Researcher: A loop methionine, a hydrophobic residue among charged neighbours, marks this site on ribosomal protein L14E/L6E/L27E from Lachnospiraceae. Our binder is a nanobody, numbered sequentially along its chain.

Target: MLEIERGMVVKSLAGHDKTQLYVIISVEGEYVYLADGKCRTMDHLKKKKKKHIQLTSYVDEDIRLGGRIENSSIRKLLKSVAAKQELEIQS

Starting nanobody: QVQLVESGGGLVQAGGSLRLSCAASGSNFRTGMMGWYRQAPGKQRELVAVIRGSGDTNYADSVEGRSTISSDNAKNTVYLQLSSLKPEDTAVYYCNALIQFLSGDNSARFYWGQGTQVTVSS

This is the structural model for those sequences.
Amino acid sequence: MLEIERGMVVKSLAGHDKTQLYVIISVEGEYVYLADGKCRTMDHLKKKKKKHIQLTSYVDEDIRLGGRIENSSIRKLLKSVAAKQELEIQS
Amino acid sequence: QVQLVESGGGLVQAGGSLRLSCAASGSNFRTGMMGWYRQAPGKQRELVAVIRGSGDTNYADSVEGRSTISSDNAKNTVYLQLSSLKPEDTAVYYCNALIQFLSGDNSARFYWGQGTQVTVSS
Repeated sequence: MLEIERGMVVKSLAGHDKTQLYVIISVEGEYVYLADGKCRTMDHLKKKKKKHIQLTSYVDEDIRLGGRIENSSIRKLLKSVAAKQELEIQS
Repeated sequence: QVQLVESGGGLVQAGGSLRLSCAASGSNFRTGMMGWYRQAPGKQRELVAVIRGSGDTNYADSVEGRSTISSDNAKNTVYLQLSSLKPEDTAVYYCNALIQFLSGDNSARFYWGQGTQVTVSS
């Protein structure tokens, strides 16, 4: 079982934002704090339980290692992941 | 630039208590989260406790019931009271803060303190 870690790109499994992509900014007990760089910026993180997210195989190494986090970089990351996942479905 | 300054570590006997402090200094920022992680020799760094500006707190299971995190927002300072200390609590304790810059992009960065040694003897 993979450990849930900061920097992982995840998909929401439940709620209003089901299927939406986020990057994990912080893991705090049974909760994760998520950003998409758009509606959920670094000053407005979304709190979810670990059981309500699904991990993808994508990880941002700068965030994982504690680097600078810009909302624009998060938006670019998630756009790239979404595009890669779209190609996988169509192939 | 932002600096995190830790204090309050040291040697204590099992069953004792310690209070750790961490102050964030600098200008043009606010703290989105402050807290403590610890790393024992040969182990990965792990969460101890965090507190957010909202007052929300999260504790690791290993210290829940034996620790209290609090903040003095006017001083950008966080405190961790640890009690009923066990030899297993021996580690370097690192202050960690998510610093939100007051410039226009709402960018943020995690900062770490230098670490303070806590040693619990049996």

Modeller: That is the target's M42. Every structure and outcome here is a prediction, with no measured affinity behind it. Each mutant is built on the running best and compared with it.

Researcher: What does R109→F do in the nanobody's CDR3?

Modeller: It ranks far worse. The arginine lies against target R68, but with phenylalanine no reliable complex emerges. Removing a positive charge beside another looks reasonable, so the contacts don't explain this.

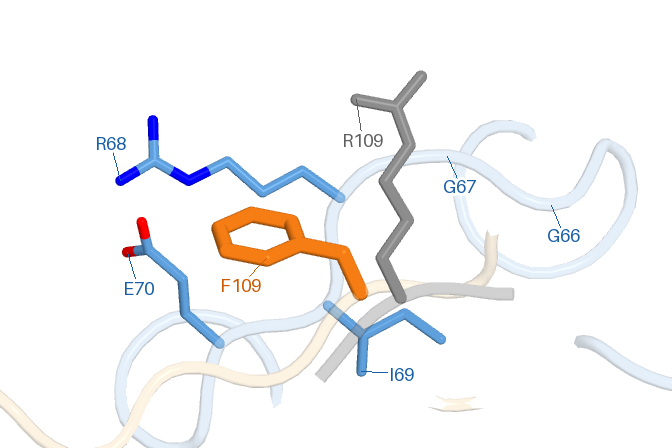
R109→F near target G66 through E70, with old side chains gray, new ones orange and target residues blue. Each close-up shows one of several predicted models, with close polar atoms joined by dashes; the text goes by what most predictions agree on, which may be fewer bonds.

Researcher: And V50→T with N58→R, in CDR2?

Modeller: The pair is predicted to diminish binding greatly. Both original residues touch target E28, and N58 hydrogen-bonds to it. Arginine could complement that acid, yet the mutant finds no convincing placement. Either swap could be responsible.

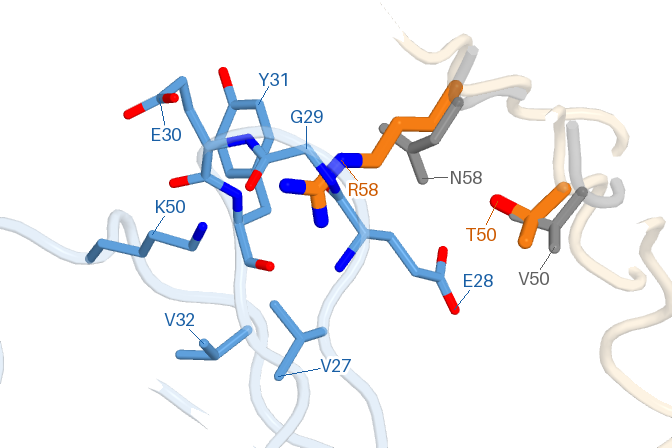
V50→T and N58→R on the earlier pose, near target V27 through V32 and K50.

Researcher: What about R52→L, also in CDR2?

Modeller: It is predicted to boost binding and becomes the running best. Leucine gives up a salt bridge to target E28 but still rests on target Y33, which the nanobody's M33 now touches too. Framework Y37 gains a hydrogen bond to E28, while N58 loses its own and Q100 leaves target D43. Hydrophobic packing around the tyrosine may be worth more than the bridge.

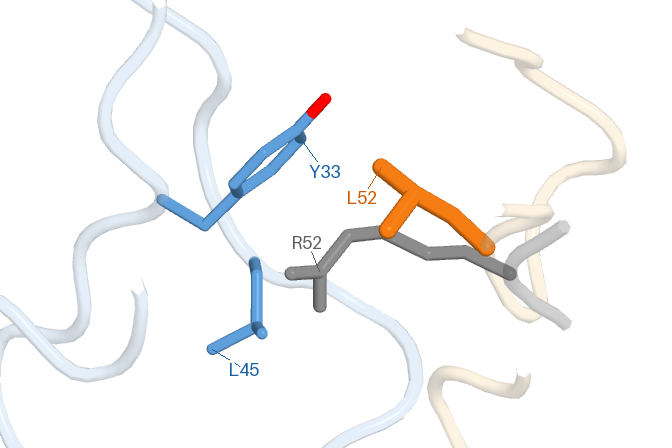
R52→L near target Y33 and L45, with the old binder laid onto the new pose.

Researcher: How does T57→V fare in CDR2?

Modeller: It ranks about the same, so threonine stays. Both residues hydrogen-bond to target K47 through their backbone, which probably explains the indifference.

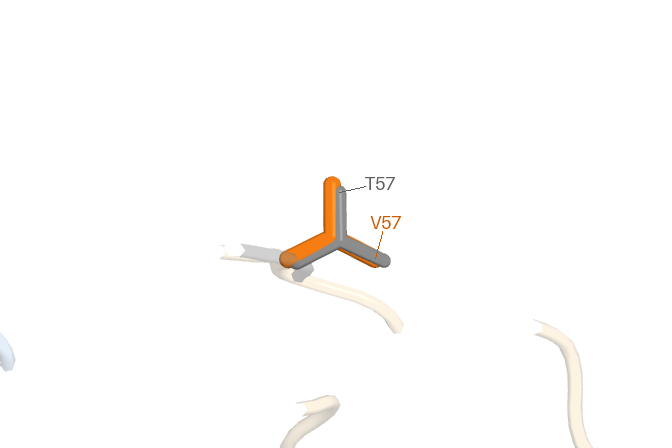
T57→V, with no target residue close enough to draw.

Researcher: Suppose we pair D56→I in CDR2 with S107→D in CDR3?

Modeller: That mutant is expected to be a much weaker binder, and its placement is uncertain. Isoleucine cannot keep D56's salt bridge to target K47. S107 only grazes target R68, I69 and E70, and aspartate there might repel E70. Their effects can't be separated.

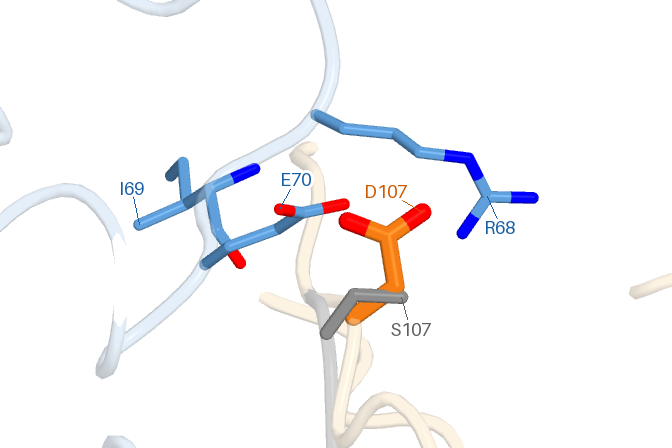
S107→D on the earlier pose, beside target R68, I69 and E70.

Researcher: What happens with L52→I and F110→A?

Modeller: Together they are predicted to weaken binding sharply, leaving no trustworthy pose. CDR3's F110 covers target I25 and I69, a hydrophobic patch probably too broad for alanine. Isoleucine's earlier branch could also fit target Y33 differently.

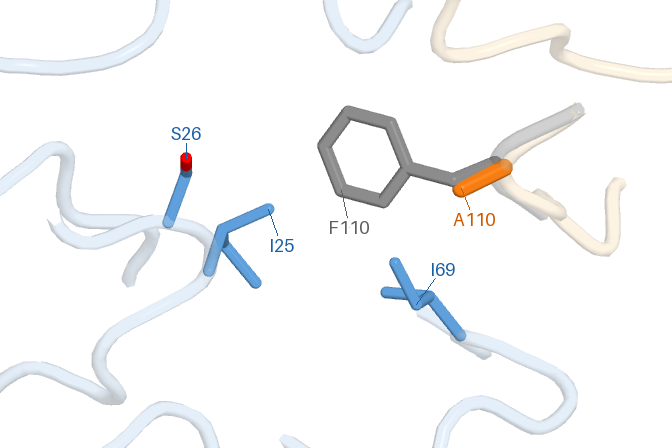
F110→A on the earlier pose, near target I25, S26 and I69.

Researcher: And D56→M with F110→L?

Modeller: This ranks far worse, without a dependable complex. Both new residues are hydrophobic, but methionine forfeits the bridge to target K47, and leucine offers the two target isoleucines less surface than a ring. Either loss might suffice.

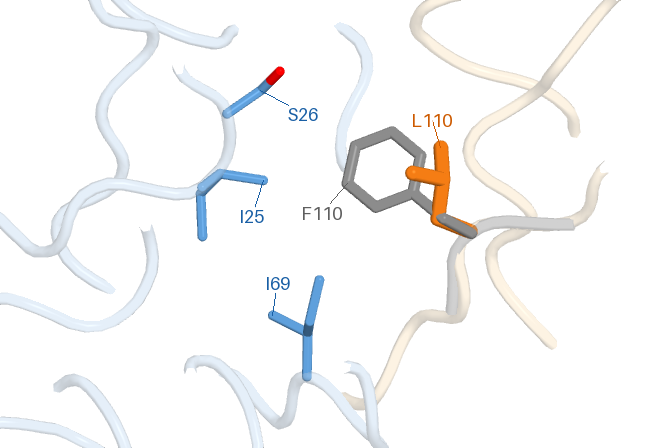
F110→L on the earlier pose, near target I25, S26 and I69.

Researcher: How about N58→Q with R109→Y?

Modeller: They are predicted to diminish binding severely. In the running best, N58 hydrogen-bonds to target Y33 and R109 lies against target G67. A longer amide might misplace that bond, but with the mutant's pose unresolved, the cause stays open.

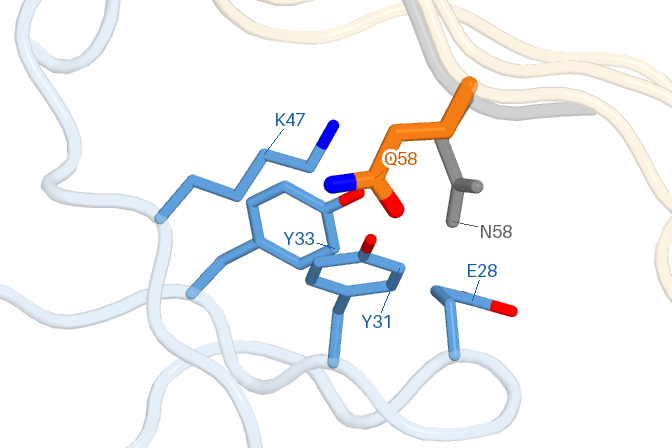
N58→Q on the earlier pose, near target E28, Y31, Y33 and K47.

Researcher: What does A108→V do in CDR3?

Modeller: That alone is expected to make a far weaker binder, with no settled pose. A108 nestles against target M42 while its backbone hydrogen-bonds to that of target I69. Such close pairing probably leaves no room for two extra methyl groups.

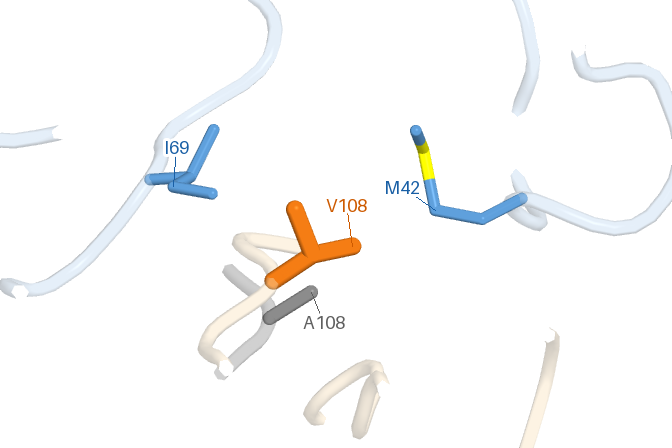
A108→V beside target M42 and I69.

Researcher: And D105→E, in the same loop?

Modeller: Predicted binding is essentially unchanged, so aspartate stays. D105 sits near the like charge of target E70, whereas the longer glutamate hydrogen-bonds to target S72, to no apparent net benefit.

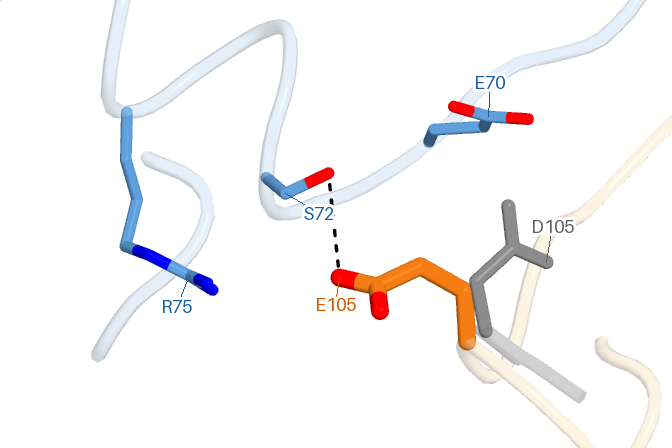
D105→E near target E70, S72 and R75.

Researcher: What about Q100→V together with R109→F?

Modeller: The combination is predicted to strengthen binding, and both swaps join the running best. In CDR3, Q100 merely brushes target M42 and N71, whereas valine sits against M42 and D43, plausibly a better hydrophobic match for the methionine. F109 keeps the contact with target G67 and adds R68, whose charge can suit an aromatic ring. The nanobody's V50 also reaches target Y33, and D105 bonds to target S72. Since R109→F alone ranks far worse in the starting design, its effect seems to depend on context, perhaps V100 or L52.

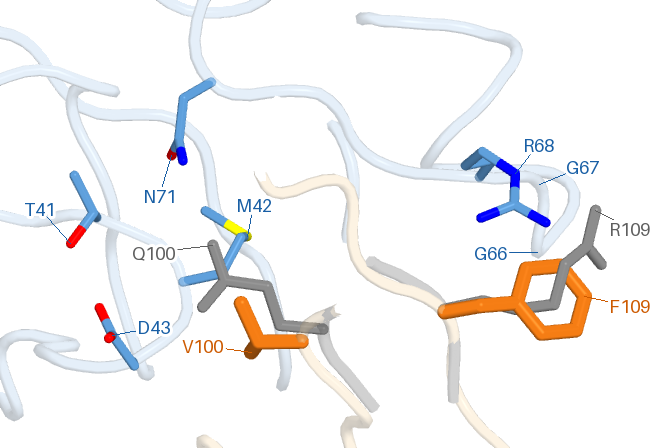
Q100→V and R109→F near target T41 through D43, G66 through R68, and N71.

Researcher: How do L52→M and F110→E fare?

Modeller: They rank far worse, and no credible complex forms. Glutamate would put a charge against target I25 and I69, a likely penalty, though methionine might also fit target Y33 less well than leucine.

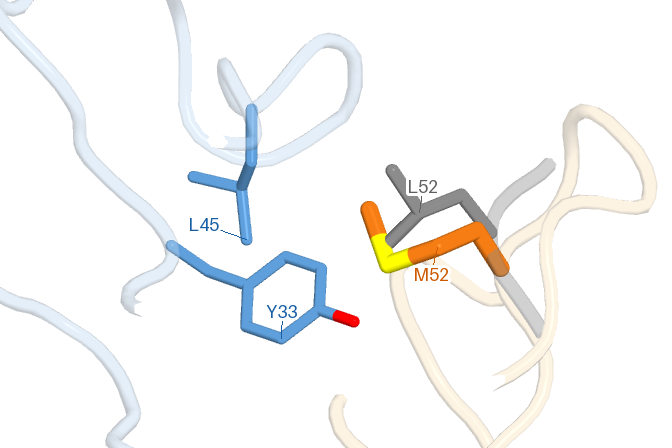
L52→M near target Y33 and L45.

Researcher: And M33→R in CDR1, with F109→Q?

Modeller: Expect a much weaker binder, with no clear pose. The nanobody's M33 rests on target S26 and Y33, and F109 on target G67 and R68. Both swaps trade nonpolar packing for polar groups, which may be costly to bury.

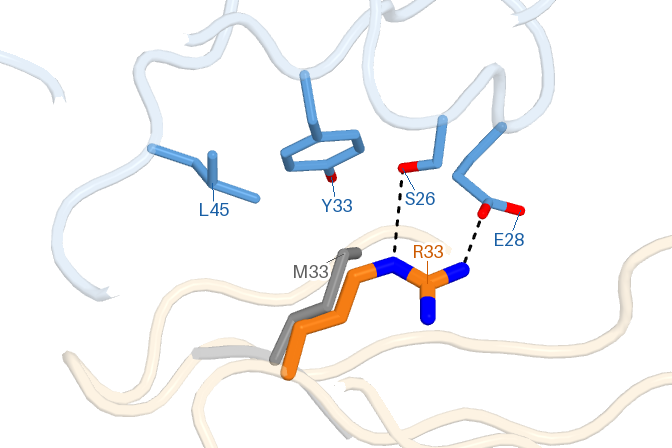
M33→R near target S26, E28, Y33 and L45.

Researcher: What of G53→S in CDR2 and S103→D in CDR3?

Modeller: These are predicted to boost binding, and both enter the running best. Neither original residue touches the target consistently. S53 now hydrogen-bonds to the backbone of target D43, and D103 forms a salt bridge with target R68, although D105 loses a hydrogen bond to target S72. Either new contact, or both, could account for the gain.

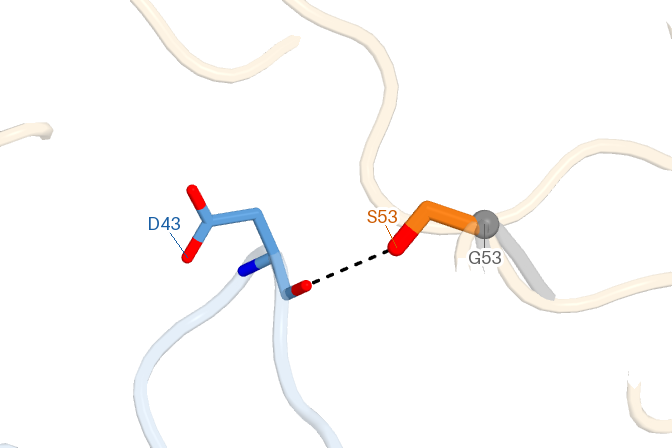
G53→S beside target D43.

Researcher: What do R30→T in CDR1 and V100→G do?

Modeller: They are predicted to weaken binding. R30's salt bridge to target D43 disappears, as does V100's packing against target M42 and D43. Neither shorter replacement keeps a steady contact, and small gains elsewhere apparently don't compensate.

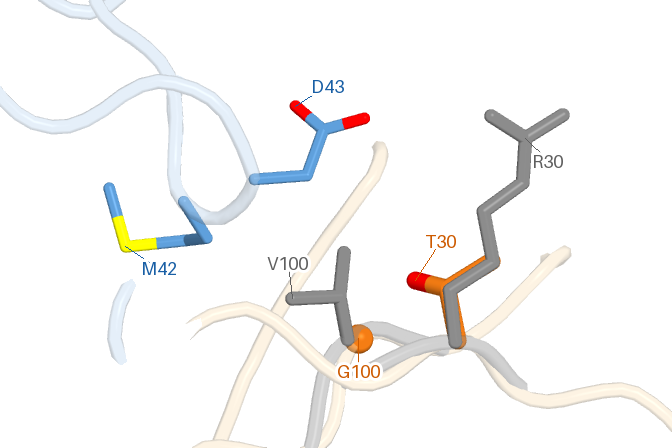
R30→T and V100→G near target M42 and D43.

Researcher: And F101→L with S107→W, both in CDR3?

Modeller: That mutant ranks worse. Leucine loses F101's contact with target R68. Tryptophan still touches target R68 and E70 but lacks serine's hydrogen bond to R68. The nanobody's D105 also loses hydrogen bonds to target N71 and S72, suggesting a disturbed loop.

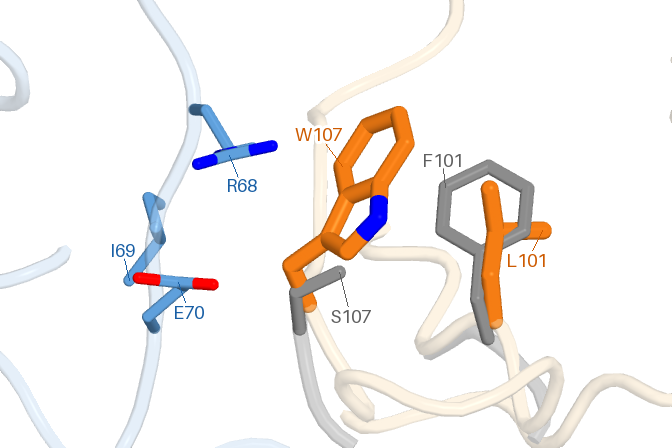
F101→L and S107→W near target R68, I69 and E70.

Researcher: Which design comes out best overall?

Modeller: The one carrying R52→L, G53→S, Q100→V, S103→D and R109→F. It ranks far better than the start, with a confidently predicted interface.

Final nanobody: QVQLVESGGGLVQAGGSLRLSCAASGSNFRTGMMGWYRQAPGKQRELVAVILSSGDTNYADSVEGRSTISSDNAKNTVYLQLSSLKPEDTAVYYCNALIVFLDGDNSAFFYWGQGTQVTVSS

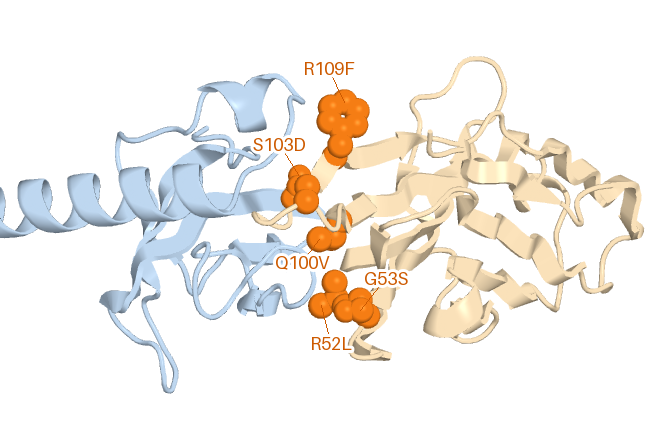
The final complex, with the target pale blue, the binder pale orange and side chains that differ from the start as orange spheres.

Researcher: So what does this target want from a binder?

Modeller: The predictions favor nonpolar packing bordered by matched charges. Target Y33 takes the nanobody's L52 and M33, target M42 takes L98, V100 and a small A108, and target I25 and I69 take the ring of F110. Target R68 is surrounded by aromatic F101 and F109, acidic D103 and the hydroxyl of S107. Binder R30 pairs with target D43, and D56 with K47, while Y37, S53 and N58 supply hydrogen bonds.

The clearest thing to avoid is extra bulk at binder position 108. Shrinking or charging F110, removing D56's acid and replacing N58 also look unfavorable, though that evidence comes only from paired swaps.